Minibinder mutants against an FTP domain-containing protein

The target is an FTP domain-containing protein from an Acidobacteriota bacterium.

Target sequence: MLLLLAGISAKLLAQDQKSPNHEERAKAVNVVRLINTAELWYNKGTTTKNGEIDAHGRYASWDELNNSGVLKTVQSQLAMVKDLQVSAKPEVIQGYHLDLLVSADGKSYSVALHDTRDGDGLFSVFSDQNGIIFLGSPL

Starting binder sequence: MEEKLKEIVKIAKENGLDVEIEVEENYVELEVTLIDDPEGPEAIVFIKKSALDELTDELLDKMFKSIVKRLRYGFNAKTPDLPPSLLQ

Folding the sequences together gives this model.
């Protein structure tokens, strides 16, 4: 990929050099990526190397994702989320608050991960069942 | 793969979007911003490398129009359905 190898943007260089939040942003995005994948597998089912996950026909609450074991299954299959330390508590990763809302009919969900740490570099990550991830300032 | 990535950037620009691309082992990551608001919110899309050829111009245009709507209005409006298996 010549464009990627030859063209480091000034935006990327500035973030690499001076942004202490770059790795935290990537981690937060990957937590939402994990959740999106887990929700898809919970709802629609999937076949993994270790067996099948039966389709539930609806999206899951946070408690249901944890209790079903789907989060661990996704982590075993998706390298980018393998090492994420995810808690069953409201603070999904240290310093972030998770809002996961499933519609009453179970056919849609929204997920938000809010950075609650002290400091000016706060950000939030948003997504839904369409799998596109949005990143912006809180407030 | 190189031609599809150029096509992605071209269609994004036609919708008023700037795209930065990162290539992972099995995925391509798109970091998408509004050209007229580069310090504003971002959209991030992970596309399986194996699914790149399935992203027609029509699907890409639909995806980018949905992204523009979300970046400009900043709320939980549903996007048009894309096959999530292509993105997950």
């Amino acid at each position: 990929m010549l464009l990627l190898l030859a063209g480091i943007s000034a935006k990327l260089l500035a973030q690499d050099q001076k942004s202490p939040n770059h790795e935290e942003r990537a981690k937060a995005v990957n937590v939402v990526r994990l959740i999106n994948t887990a929700e898809l597998w919970y709802n629609k089912g999937t076949t993994t190397k270790n067996g099948e996950i039966d389709a539930h026909g609806r999206y899951a609450s946070w408690d249901e994702l944890n209790n079903s074991g789907v989060l661990k299954t996704v982590q075993s299959q998706l390298a980018m989320v393998k090492d994420l330390q995810v808690s069953a508590k409201p603070e999904v990763i240290q310093g972030y608050h998770l809002d996961l809302l499933v519609s009453a009919d179970g056919k849609s969900y929204s997920v938000a991960l809010h950075d609650t740490r002290d400091g000016d570099g706060l950000f939030s990550v948003f997504s839904d069942q369409n799998g596109i991830i949005f990143l912006g300032s809180p407030l | 793969m190189e031609e599809k990535l150029k096509e992605i950037v071209k269609i994004a620009k036609e919708n008023g979007l700037d795209v930065e691309i990162e290539v992972e082992e099995n995925y391509v990551e798109l970091e998408v911003t509004l050209i007229d608001d580069p310090e504003g919110p971002e959209a991030i899309v992970f596309i399986k490398k194996s699914a790149l050829d399935e992203l027609t111009d029509e699907l890409l245009d639909k995806m980018f129009k949905s992204i523009v709507k979300r970046l400009r209005y900043g709320f939980n409006a549903k996007t048009p359905d894309l096959p999530p298996s292509l993105l997950q």

All structures and binding outcomes here are predictions, and none has been checked by experiment.

1. What does Glu2→Gln/Pro41→Leu do to the starting binder, the first template? Result: Predicted affinity is essentially unchanged. Binder position 2, in the first helix, loses contact with target Met1, while Leu41, in a loop, settles against target Phe134. The changes may offset each other, and neither is kept.

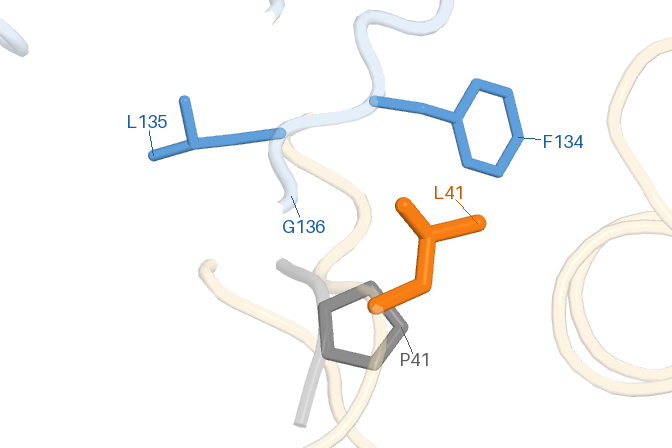
Pro41→Leu beside target Phe134, Leu135 and Gly136, with the old side chain gray, the new one orange and target residues blue. Throughout, dashed lines are the polar contacts of just the one model drawn; the description keeps to bonds found in a majority of the models.

2. Does Pro38→Asp, in a binder loop, matter? Result: The mutant is level with the template by the score. Neither side chain holds a contact with the target, and losing the hydrogen bond from binder Thr79 to target Asn130 carries no evident cost. The template stays.

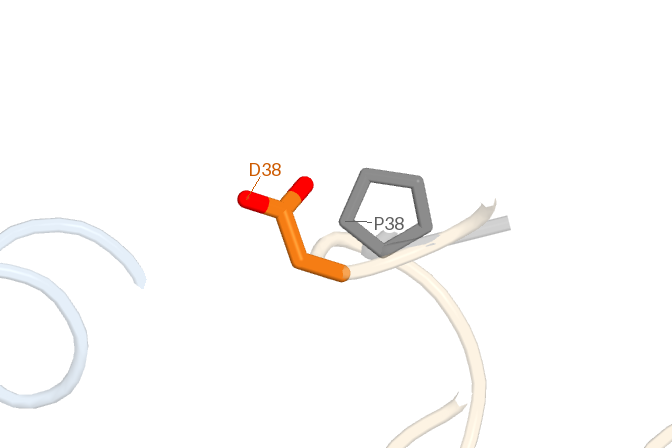
Pro38→Asp, with no target residue near enough to draw.

3. How does Ile67→Ala/Leu82→Arg fare? Result: The modelled interface deteriorates. Ile67, in the binder's third helix, rests against target Ile132, whereas alanine only grazes target Phe134. Binder loop residue 82 also gives up its light touch on Ile132. Lost hydrophobic cover is a plausible cause, though either replacement could be responsible. Both are dropped.

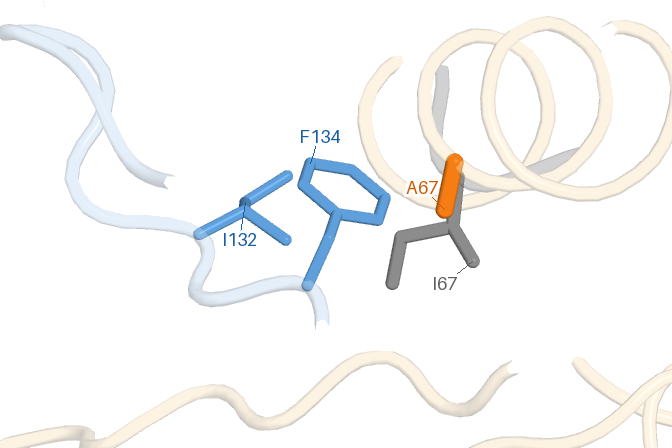
Ile67→Ala beside target Ile132 and Phe134.

4. What follows from Glu42→Leu/Phe46→Leu in the binder's third strand? Result: The pair is expected to hurt binding. Leu42 keeps the backbone hydrogen bond to target Leu135 but cannot form glutamate's salt bridges to target Lys11 and Arg25. Leu46 still meets target Arg33 but misses Val29 and Ile133, which the larger ring reaches. These losses cannot be separated here, and the template stands.

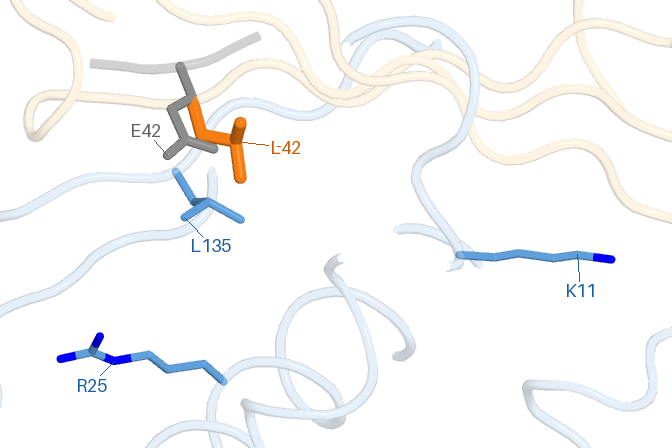
Glu42→Leu with target Lys11, Arg25 and Leu135.

5. What about Glu42→Ala/Leu87→Phe? Result: Predicted affinity increases, and this mutant becomes the template. Binder Ala42 gives up the same salt bridges, so they appear dispensable, while Phe87 only brushes target Asn130 and Gly131. The binder shifts, bringing its Glu29 to target Ile8 and its Glu31 to target Ser9 and Leu12. This reseating may explain the gain, but neither replacement can be credited alone.

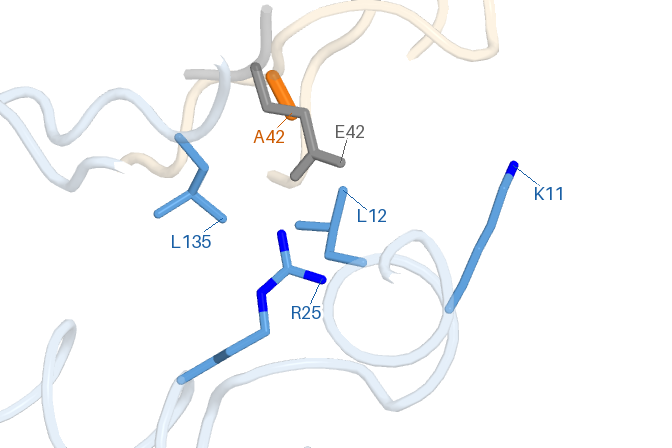
Glu42→Ala with target Lys11, Leu12, Arg25 and Leu135.

6. How does Glu7→Lys/Ile44→Met compare? Result: It is superior by the score, and both replacements are carried forward. Binder position 7 has no lasting target contact in either form. In the third strand, Met44 keeps the backbone bond to target Ile133 and the packing against Leu135, and trades target Leu12 for Val29. Its longer, flexible chain may suit this hydrophobic patch, although an effect of Lys7 is not excluded.

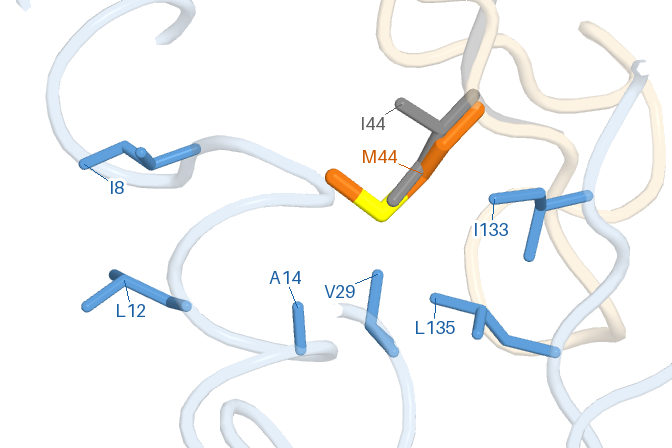
Ile44→Met among target Leu12, Val29, Ile133 and Leu135.

7. What does Leu82→Arg do alone? Result: Predicted affinity decreases sharply. In the template, binder Leu82 lies against target Asn130 and makes a backbone hydrogen bond to it. Arginine does neither, and as the binder moves, its Pro80 also lets go of Asn130 and its Met44 leaves target Val29. A long, charged side chain seems to unseat this loop. Leucine is retained.

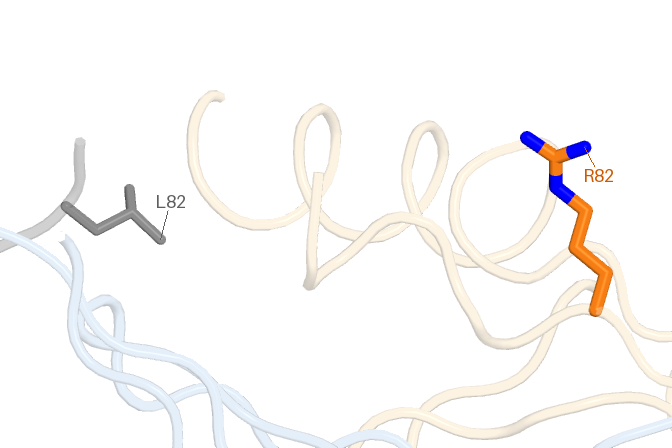
Leu82→Arg, with the old binder overlaid on the new pose and no target residue near enough to draw.

8. What happens with Phe46→Ile/Phe75→Ile? Result: The mutant is far inferior by the score and is set aside. Binder Ile46 retains target Arg33 but loses Val29 and Ile133. Binder loop residue 75, whose ring spans target Phe126, Phe134, Leu135 and Gly136, disengages. Branched isoleucine probably lacks the reach and flat face of phenylalanine, though each site's share of the loss is unknown.

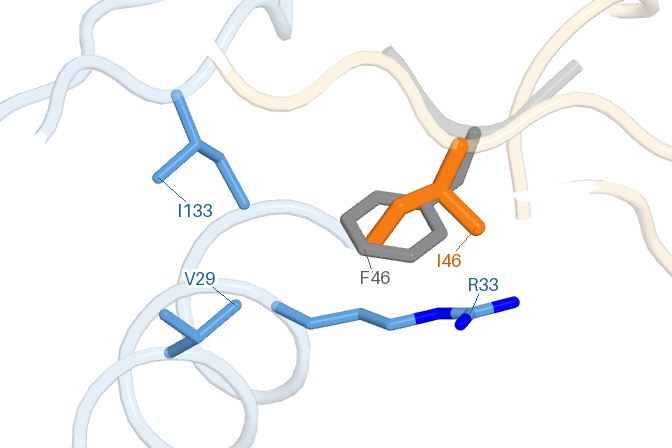
Phe46→Ile with target Val29, Arg33 and Ile133.

9. Does Glu24→Gln/Arg70→Gln make a difference? Result: It is predicted to diminish binding. Binder residue 24 has no stable target contact before or after. In the third helix, Gln70 still leans on target Phe134 but, being neutral, loses the salt bridge to target Asp128. That is the likelier cause, and neither replacement is adopted.

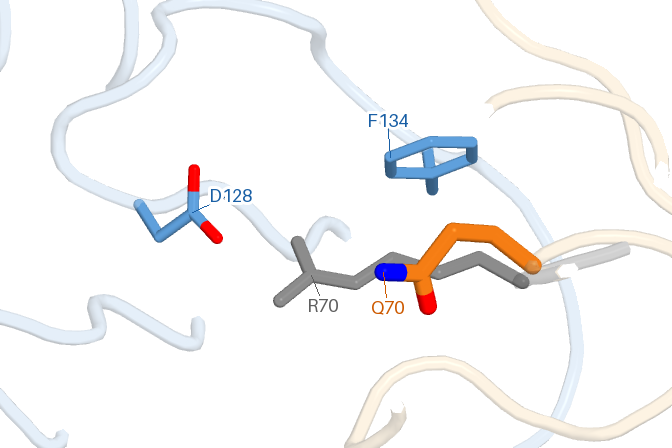
Arg70→Gln beside target Asp128 and Phe134.

10. How does the binder respond to Ala43→Leu/Met63→Tyr? Result: The modelled interface deteriorates severely, and the template is kept. There, binder Ala43 sits against target Phe134 and binder Met63 skims target Ile132. The mutant cannot be placed reliably on the target, so crowding by the larger side chains is only a guess.

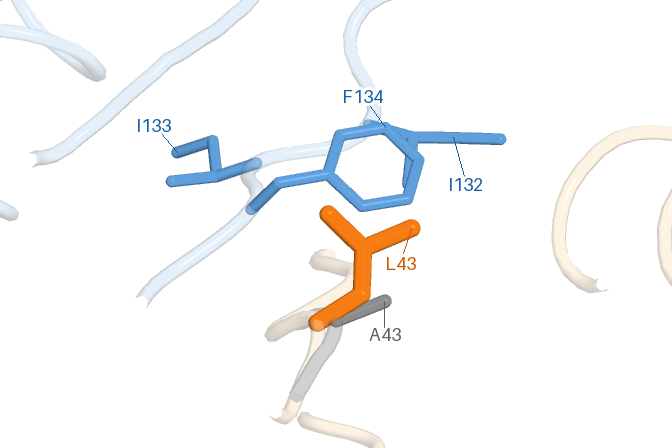
Ala43→Leu, with the mutant overlaid on the template's pose near target Ile132, Ile133 and Phe134.

11. What comes of Ala42→Trp/Arg70→Val? Result: Predicted binding holds about steady. Binder Trp42 spreads across target Lys11, Leu12, Gln15, Phe123 and Leu135, while Val70 keeps target Phe134 but forfeits the salt bridge to Asp128. The added packing may compensate for the lost charge pair. The template is unchanged.

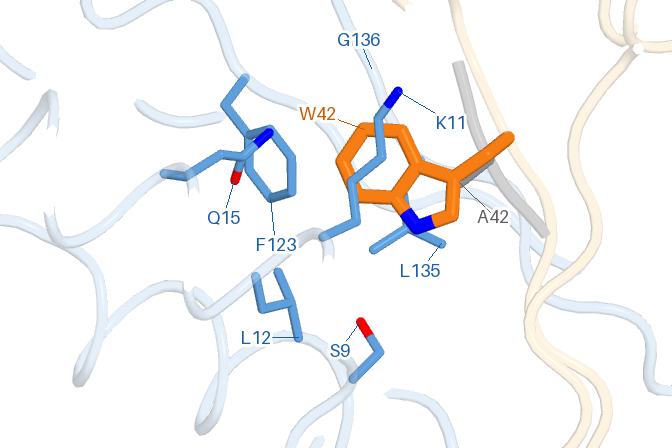
Ala42→Trp among target Lys11, Leu12, Gln15, Phe123 and Leu135.

12. What is the effect of Leu82→Phe? Result: The modelled interface improves, making this the new template. Like leucine, Phe82 rests on target Asn130 and makes a backbone bond to it, so the local contacts do not explain the gain. It may come from a shift that brings binder Glu31 and Met44 to target Leu139, and binder Ala42 to target Pro138.

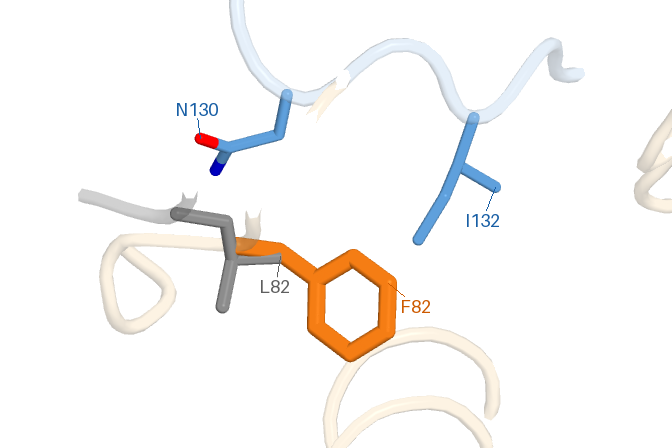
Leu82→Phe beside target Asn130 and Ile132.

13. What is the effect of Phe75→Tyr? Result: Predicted affinity decreases. The ring still meets target Phe126 and Phe134 but leaves Leu135 and Gly136, and the binder's new contacts with target Pro138 and Leu139 disappear. The added polar hydroxyl probably fits poorly on this largely nonpolar surface. Phenylalanine stays.

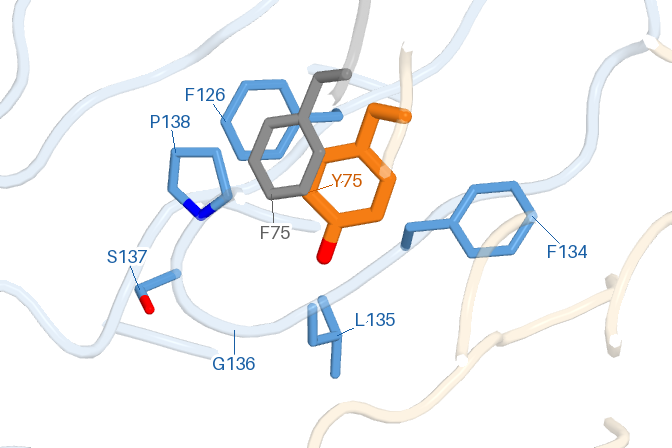
Phe75→Tyr with target Phe126 and the stretch from Phe134 to Pro138.

14. How does Ala42→Glu/Met44→Ile, a return to the starting residues, perform? Result: It is inferior by the score and is not kept. Both backbone bonds to the target strand survive. However, binder Glu42 exchanges target Pro138 for Lys11 without forming a salt bridge, and Ile44 misses target Val29 and Leu139. This fits a role for methionine's reach without isolating it.

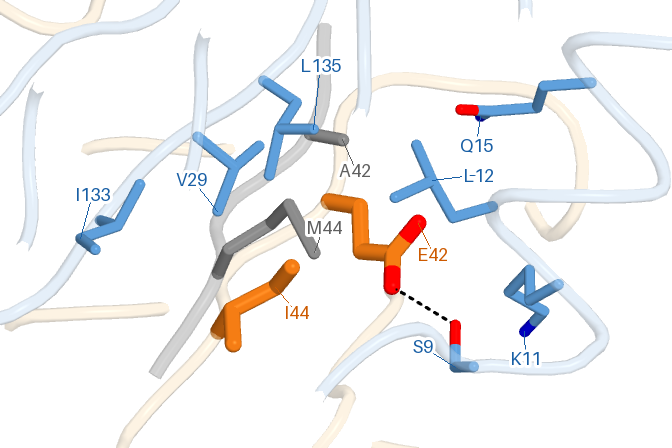
Ala42→Glu/Met44→Ile with target Lys11, Val29, Ile133 and Leu135.

15. Where does Met44→Asp/Phe75→Val lead? Result: The pair is predicted to diminish binding greatly. Binder Asp44 keeps only its backbone bond to target Ile133, losing Val29, Leu135 and Leu139. Binder Val75 holds target Phe126 and Phe134 but not Leu135 or Gly136. A charge facing hydrophobic residues and a smaller loop side chain may both contribute. Neither is retained.

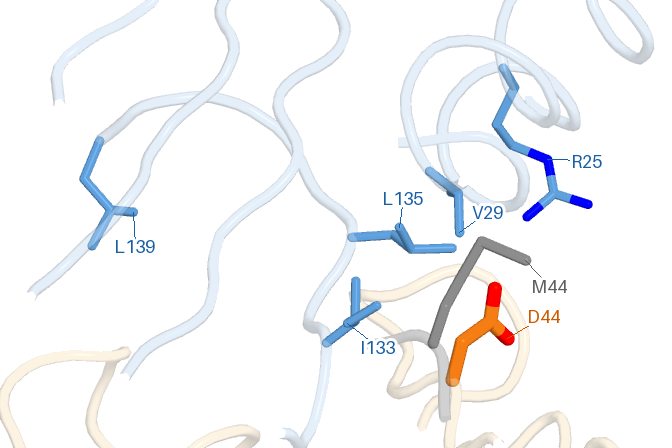
Met44→Asp with target Arg25, Val29, Ile133, Leu135 and Leu139.

16. What do the loop replacements Glu39→Tyr/Thr79→Ile bring? Result: They are expected to hurt binding and are dropped. Binder residue 39 moves from grazing target Ser137 and Pro138 to grazing Gln15, and Ile79 sits more fully against target Asn130. These contacts offer no clear explanation, though it may matter that binder Phe87 and Gln88 release target Ile132 and Leu78, respectively.

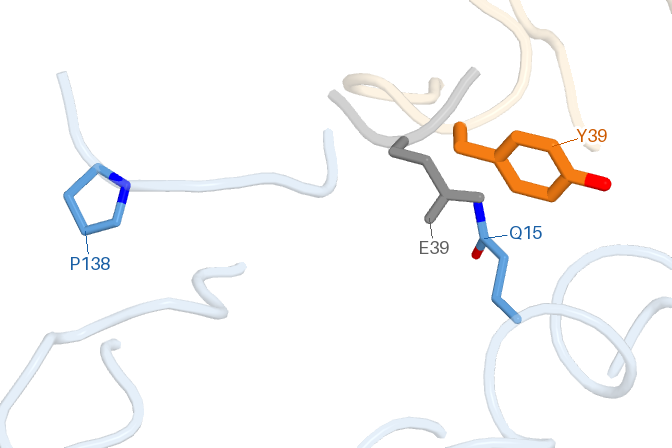
Glu39→Tyr near target Gln15 and Pro138.

17. How does Glu20→Gly/Gln88→Met turn out? Result: The score is about the same, so the template remains. In the binder's first strand, residue 20 leaves target Lys11 and lightly touches Ile8 and Ser9. The binder's terminal residue swaps packing against target Leu78 for a backbone hydrogen bond to Arg33. Neither original contact appears essential.

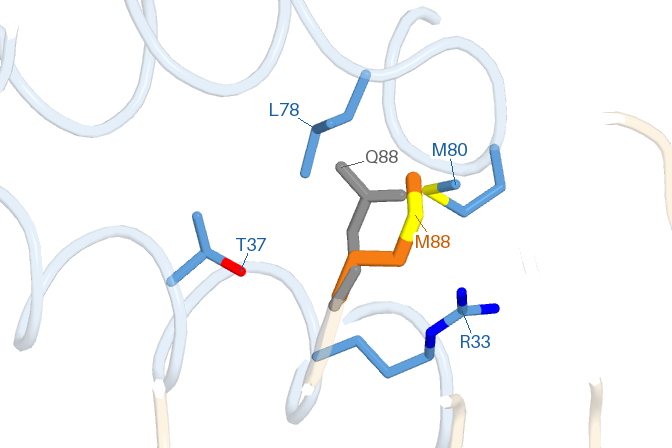
Gln88→Met with target Arg33, Thr37, Leu78 and Met80.

18. What does Glu20→Ala/Phe87→Tyr do? Result: The modelled interface deteriorates, and the mutant is discarded. Binder Ala20 loses target Lys11, Tyr87 trades target Gly131 for Asn130 while keeping Ile132, and binder Phe75 slips off target Leu135 and Gly136. Since the preceding mutant tolerates losing the Lys11 contact, the tyrosine is the stronger suspect, but it is not tested alone.

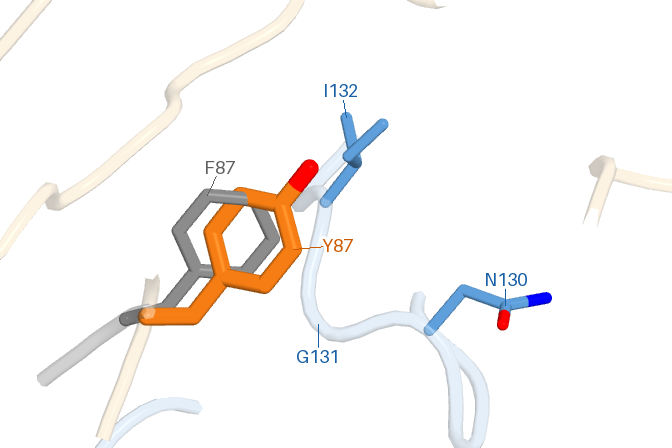
Phe87→Tyr beside target Asn130, Gly131 and Ile132.

The best design is mutant 12, which carries Glu7→Lys/Glu42→Ala/Ile44→Met/Leu82→Phe/Leu87→Phe. It is far superior to the start by the score, and its interface is predicted with confidence.

Final binder sequence: MEEKLKKIVKIAKENGLDVEIEVEENYVELEVTLIDDPEGPAAMVFIKKSALDELTDELLDKMFKSIVKRLRYGFNAKTPDFPPSLFQ

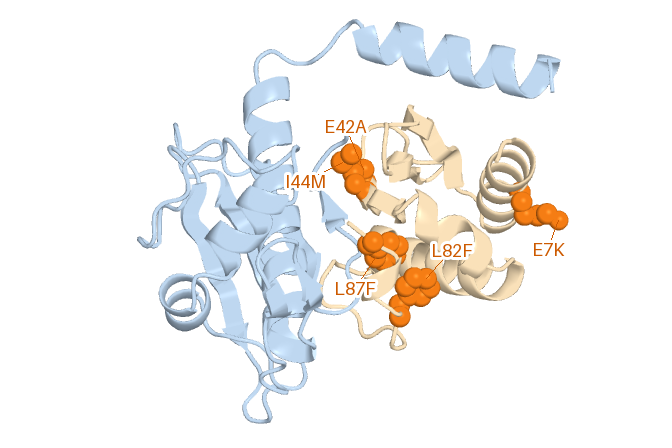
The final complex, with the target pale blue, the binder pale orange and side chains that differ from the start as orange spheres.

The predictions favor a binder whose third strand pairs with target Ile133 and Leu135 through the backbone of positions 44 and 42, surrounded by hydrophobic packing. On that strand they favor methionine at 44, reaching target Val29, Leu135 and Leu139, and phenylalanine at 46, covering target Val29, Arg33 and Ile133. Binder position 42 needs no salt bridge: alanine serves, and tryptophan can be accommodated.

Around target Phe134, the preferred design places Ala43, Ile67, Leu71 and Phe75, along with Arg70, whose positive charge pairs with target Asp128. Against the target loop from Asn130 to Ile132, it has phenylalanines at 82 and 87, of which only Phe82 is shown to help the prediction by itself.

The clearest things to avoid are arginine at binder position 82 and tyrosine at 75, each tested alone. With less certainty, paired replacements argue against an acid at 44, smaller aliphatic residues at 46, 67 or 75, added bulk at 43 and 63, tyrosine at 87, and removing the charge at 70 without compensation.